Mutating a minibinder against a LysR family regulator

The target is a LysR family transcriptional regulator from Enterobacterales.

Target sequence, possibly a single domain: MISGFKKIDAFVAVVESGSFEGASIRLNVTASAVSLRVRSLEIELGFKLITRKRPCELTAAGASIYRHALQLQEIKTNMQKALAPFLVTPDKGA

Starting minibinder: SRRRRRVASLIRANERFKRQAIDSFRRAAASLSGEERRRLGRFVRRELDAQDAAVARLIRDVLAQ

Computed backbone of the complex, before any changes:
């Protein structure tokens, strides 16, 4: 229902779980899908969020975005709670 | 009416979400270059437009009940 900034969610999940594999479990998608979402976000933003050296190393820009992406996730959760009474599940799949 | 109250609630929730999301990304943008800020801004606008479309669908569904 809510688009929810899915690429940001993938980025946060990688940082918090420490790996693309851990993020894939948390998000219930493949590690390849997580990697593509993060890379797509980096391409769209025009800068790297995660270094290529070791998992979970943030760039300076990545650290700044991560700090505020946590607030976004809380905001999304509150929005989902506000919408829940209106989601009578007529679509069952969207 | 009940329908009107539900629609107003959806509009308020979406306005709150958008305001809070913009504020969060504005803070993130404070440490970015001008070009990086513009690109982040375009990303955020695209995501908020998708959010508006989703809420508009919910409003249509409520009004059709």
């Amino acid at each position: 229902m809510i688009s929810g900034f899915k690429k940001i969610d993938a980025f946060v999940a990688v940082v918090e779980s420490g790996s693309f594999e851990g993020a894939s479990i948390r998000l219930n998608v493949t590690a390849s899908a997580v990697s593509l979402r993060v890379r797509s976000l980096e391409i769209e933003l025009g800068f790297k969020l995660i270094t290529r050296k070791r998992p979970c190393e943030l760039t300076a820009a990545g650290a700044s975005i991560y700090r505020h992406a946590l607030q976004l996730q809380e905001i999304k959760t509150n929005m989902q709670k506000a919408l829940a009474p209106f989601l009578v599940t007529p679509d069952k799949g969207a | 009416s009940r329908r009107r109250r539900r629609v107003a609630s959806l509009i308020r929730a979406n306005e709150r979400f958008k305001r809070q999301a913009i504020d969060s990304f504005r803070r993130a943008a404070a440490s970015l270059s001008g070009e990086e800020r513009r690109r982040l801004g375009r990303f955020v606008r695209r995501e908020l437009d998708a959010q508006d479309a989703a809420v508009a669908r919910l409003i249509r569904d409520v009004l059709a009940q």

All structures and binding changes here are computed predictions, not measurements.

1. Q: True or false: A13F, in the binder's first helix, favors binding. A: False; predicted binding weakens. Alanine rests against target M79, but with phenylalanine the candidate finds no reliable placement, perhaps because the ring is too bulky. The starting design remains the template, the best design so far.

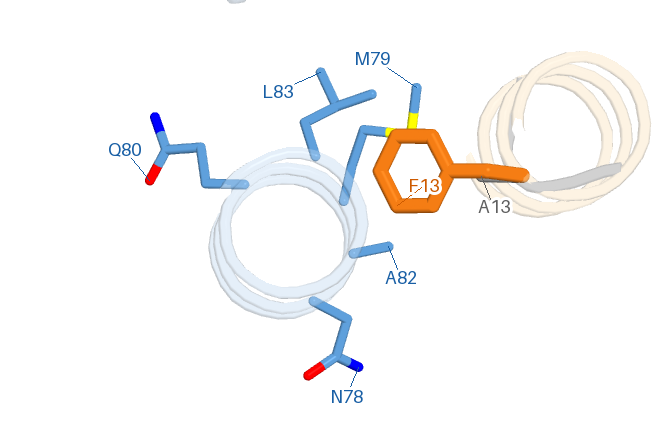
A13F laid onto the template's pose near target M79, A82 and L83, with the old side chain gray, the new orange and target residues blue. Each close-up shows one of several predicted models, with close polar atoms joined by dashes; the discussion ignores those that don't recur across predictions.

2. Q: Does F25D+L32N+A54P improve affinity? A: No, predicted affinity drops. The original side chains meet target L72, A61 and M1, respectively, while the candidate's docking is uncertain. Two hydrophobic contacts turn polar and a proline enters the second helix; any of these could be responsible.

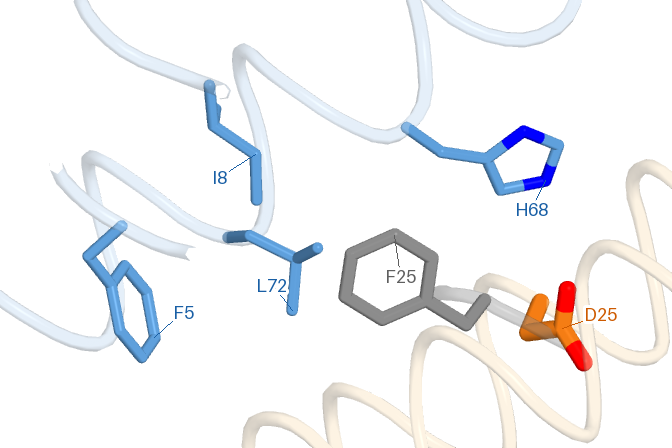
F25D with target F5, I8, H68 and L72.

3. Q: Could Q20R+L32Y+L48Q boost binding? A: No, it is expected to reduce binding. In the template, Q20 lies against target I75, loop residue L32 meets target A61, and L48 has no lasting target contact. The candidate cannot be placed confidently, leaving the cause unresolved.

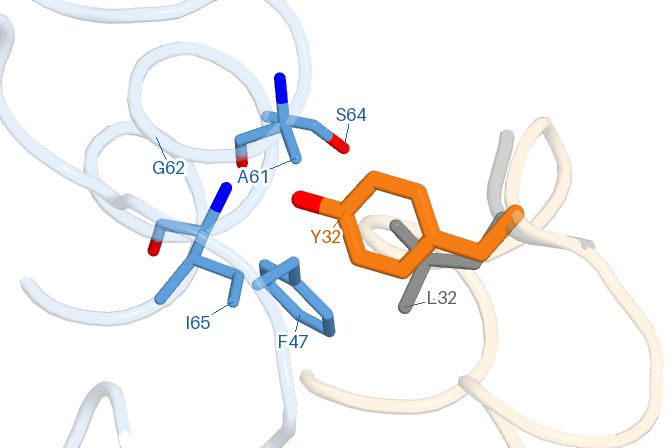
L32Y laid onto the template's pose near target F47, A61 and I65.

4. Q: True or false: S24T favors binding. A: True, by a large predicted margin. This first-helix serine only grazes target H68, Q71 and L72, whereas threonine settles against H68. Its extra methyl group plausibly fills a small gap. This candidate becomes the template.

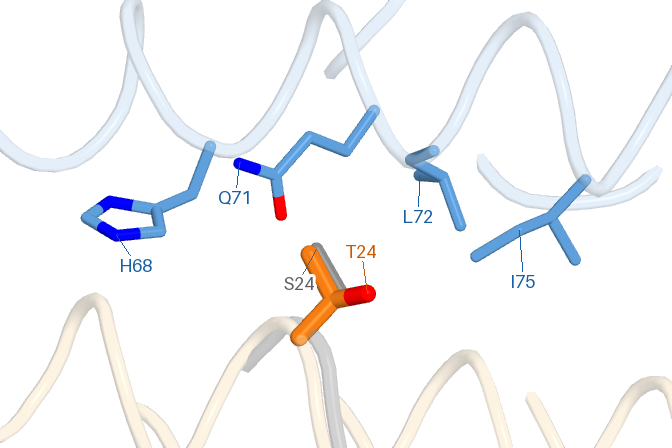
S24T with target H68, Q71 and L72.

5. Q: Does A54D, in the second helix, raise affinity? A: Yes, modelled affinity improves. Alanine contacts target I2, while aspartate only brushes target M1. The benefit may be indirect: binder T24, R39 and F43 pick up target L72, F47 and G4, respectively, though other contacts disappear. The template takes on D54.

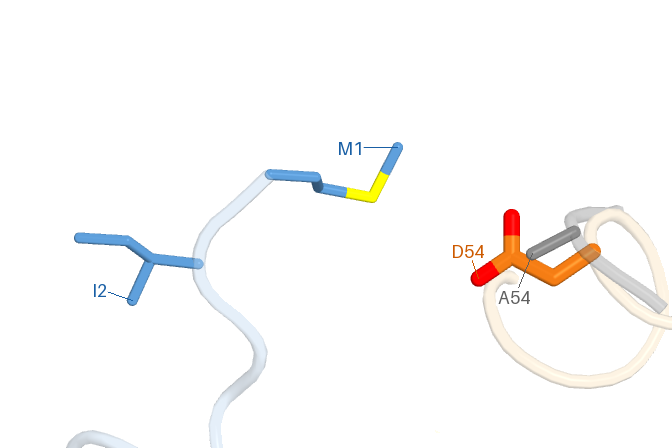
A54D with target M1 and I2.

6. Q: Could F17Y strengthen binding? A: No, computed binding weakens. Both rings reach from the first helix to target I75 and M79, but tyrosine trades target F5 for K76. Losing that aromatic partner may be costly, although contacts shift elsewhere too.

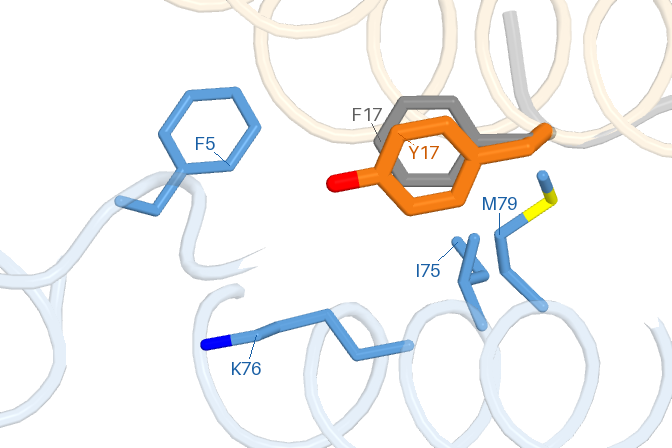
F17Y with target F5, I75, K76 and M79.

7. Q: True or false: A13W+F17W+E36L favors binding. A: False; predicted binding falls sharply. The template has A13 near target M79, F17 against target F5, I75 and M79, and E36 against target F47. No dependable arrangement emerges for the candidate. Two tryptophans a turn apart may crowd the interface, but their effect is not isolated.

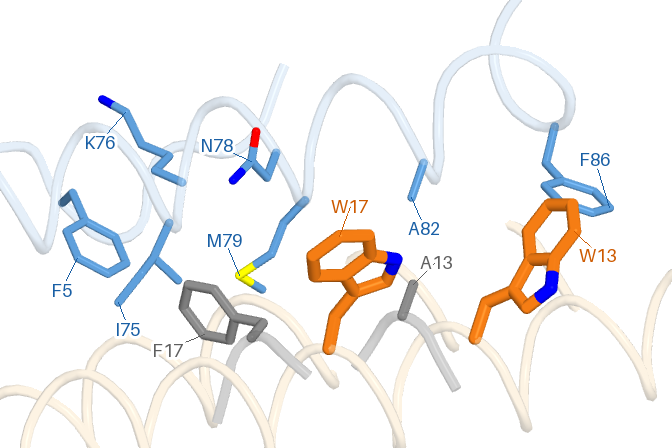
F17W and A13W with target F5, I75, M79 and A82.

8. Q: Does D54P improve affinity? A: No, computed affinity drops. The light touch on target M1 goes, as do the contacts of binder T24 with target H68 and binder F43 with target G4. Proline lacks a backbone amide hydrogen and may distort the second helix.

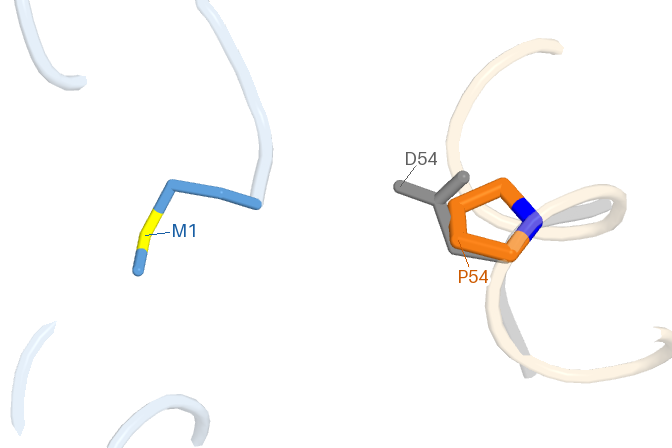
D54P with target M1.

9. Q: Could D61R boost binding? A: No, it is predicted to reduce binding. Late in the second helix, aspartate has no steady target partner, and arginine merely skims target F86. Binder L40 and F43 lose target I65 and G4, respectively, with no obvious link to the charge reversal.

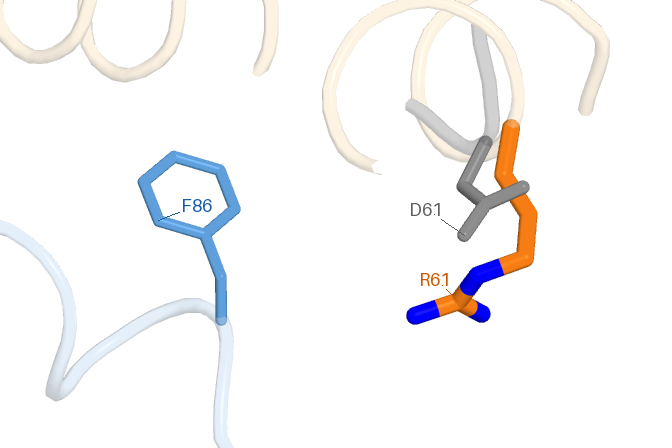
D61R with target F86.

10. Q: True or false: R39S favors binding. A: False; predicted binding is about unchanged. This second-helix arginine lies against target G46 and F47, while the shorter serine hardly reaches target L45 and F47. The arginine's packing seems dispensable, but the template keeps R39.

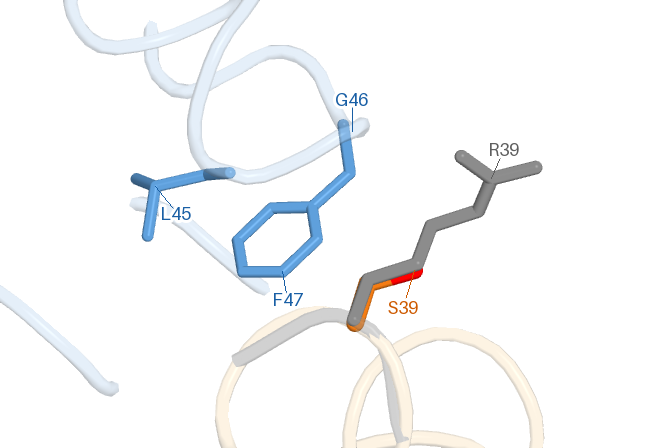
R39S with target L45, G46 and F47.

11. Q: Does A13I+S31P+F43Y raise affinity? A: Yes, predicted affinity improves. Where alanine now only grazes the target, isoleucine nestles against its M79, A82 and L83, a good chemical match for that hydrophobic patch. In the loop, proline exchanges serine's hydrogen bond to target R67 for packing against target S64. In the second helix, Y43 keeps target L41 and E44 and swaps G4 and L45 for F5 and I8. All three mutations enter the template, their separate contributions unknown.

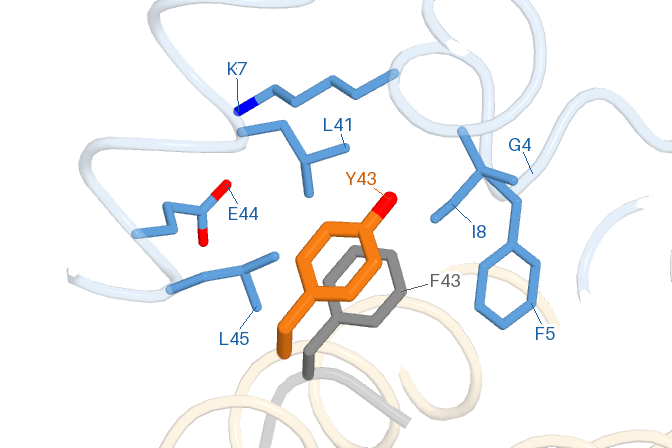
F43Y with target F5, I8, L41 and E44.

12. Q: Could E47A strengthen binding? A: No, modelled binding weakens. This second-helix glutamate leans on target F5 and hydrogen-bonds to its backbone. Alanine touches target G4 and F5, but its side chain cannot form that bond, a likely reason for the decline. Binder V44 also loses target F5.

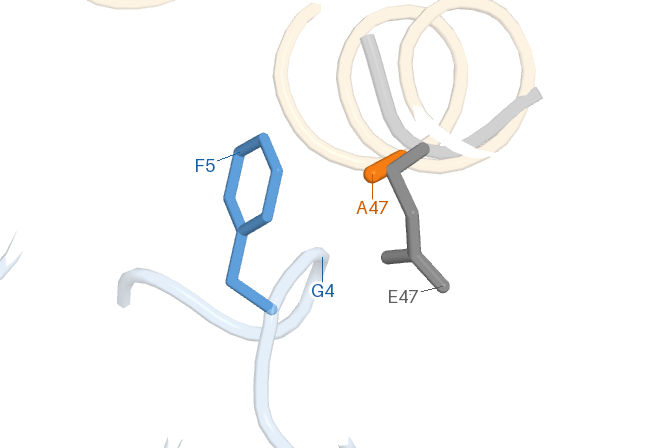
E47A with target G4 and F5.

13. Q: True or false: N14V+F17D+E47Y favors binding. A: False; predicted binding is far weaker. In the template, N14 brushes target M79, F17 sits among target F5, L72, I75, K76 and M79, and E47 bonds to the target backbone. The candidate has no trustworthy placement. Putting a charge in a greasy patch and replacing E47 are both plausible causes.

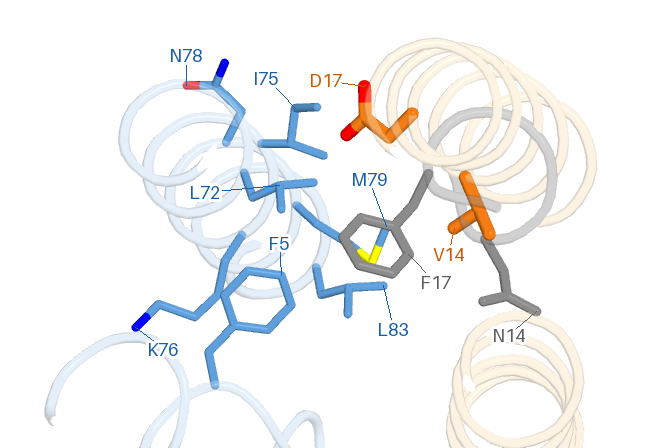
F17D and N14V with target F5, L72, I75 and M79.

14. Q: Does S9E+F17Y+A21V, all in the first helix, improve affinity? A: Yes, computed affinity improves. E9 touches target F86, as serine does. Y17 gives up target F5 and L72, while V21 engages exactly those two, where alanine only skims target L72 and I75. Valine may thus cover what tyrosine vacates, which could explain why F17Y fares poorly alone on an earlier template. All three mutations carry forward.

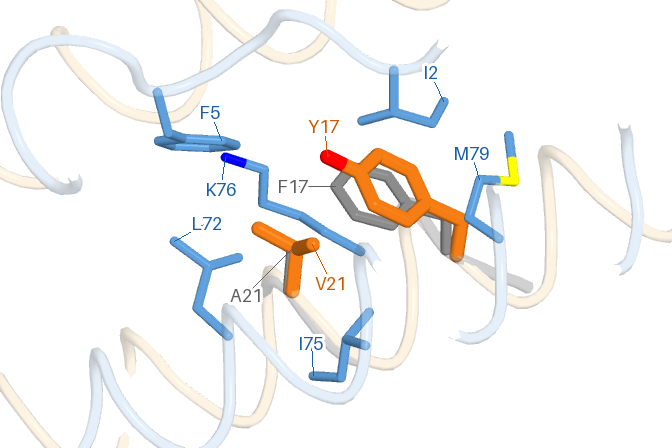
F17Y and A21V with target F5, L72, I75, K76 and M79.

15. Q: Could Y17T+Q20L+A28V boost binding? A: No, binding is expected to fall. T17 retains target M79 but loses I75 and K76. L20 preserves the contact with target I75, and V28 adds packing against target S64 and I65. That addition may not offset the missing ring and the contacts lost by binder V21, T24 and F25.

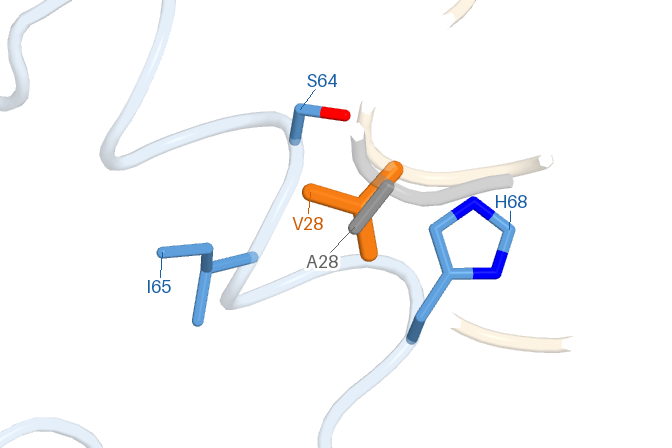
A28V with target S64, I65 and H68.

16. Q: True or false: R4A+A53R+D61R favors binding. A: False; modelled binding stays about level. Binder positions 4 and 53, one on each helix, have no steady target contact before or after, and R61 gains only a glancing touch on target F86. The contacts do not explain why D61R hurts alone but is tolerated here. The template stands.

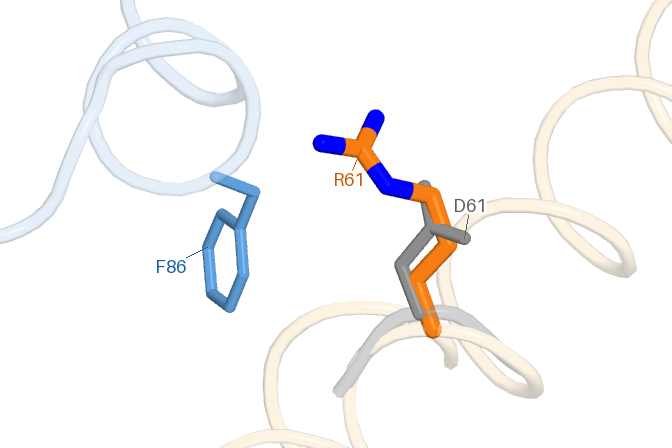
D61R with target F86.

17. Q: Does N14Q+E36D+Y43E raise affinity? A: No, predicted affinity drops steeply. Q14 loses a faint contact with target M79, and D36 keeps target F47. E43 gives up the ring's packing against target F5, I8, L41 and E44 and puts a negative charge beside that E44. Lost packing and repulsion are likely culprits, though Y43E is not tested alone.

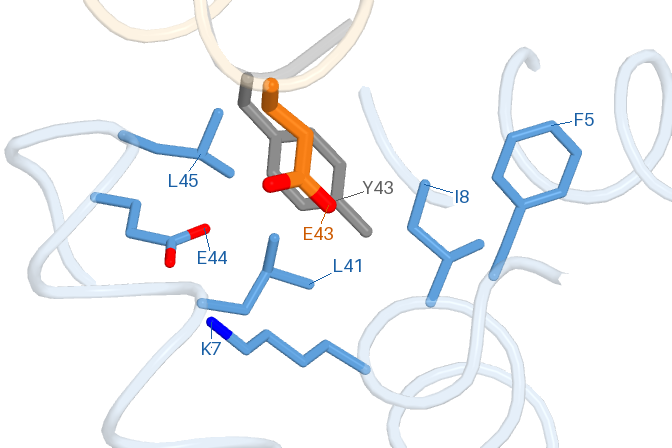
Y43E with target F5, I8, L41 and E44.

The best design is candidate 14, carrying S9E+A13I+F17Y+A21V+S24T+S31P+F43Y+A54D. It has a confidently modelled interface and is predicted to bind far better than the start.

Final sequence: SRRRRRVAELIRINERYKRQVIDTFRRAAAPLSGEERRRLGRYVRRELDAQDADVARLIRDVLAQ

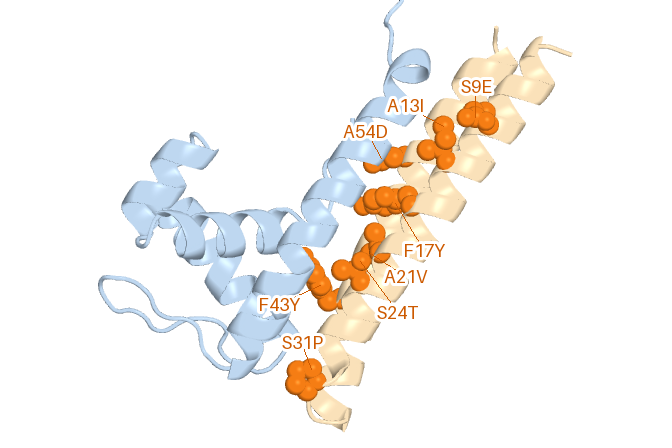
The final complex, with the target pale blue, the binder pale orange and side chains that differ from the start as orange spheres.

What does this target want from a binder? The predictions favor a largely hydrophobic face on the first helix: branched I13 and V21 and aromatic Y17 and F25, together covering target F5, L72, I75, M79 and L83. Threonine at binder position 24, against target H68, is the clearest single gain. In the loop, the best design sets nonpolar P31 and L32 against target S64, A61 and F47.

On the second helix, the predictions favor an aromatic ring at 43 and a glutamate at 47 that bonds to the backbone of target F5. Binder R46 adds a salt bridge to target E44, and aspartate is preferred at 54 despite making little contact. The predictions disfavor bulky aromatics at 13, alanine at 47 and proline at 54. On evidence from combined mutations only, they also argue against shrinking binder residue 17 or placing acidic side chains at 17, 25 or 43.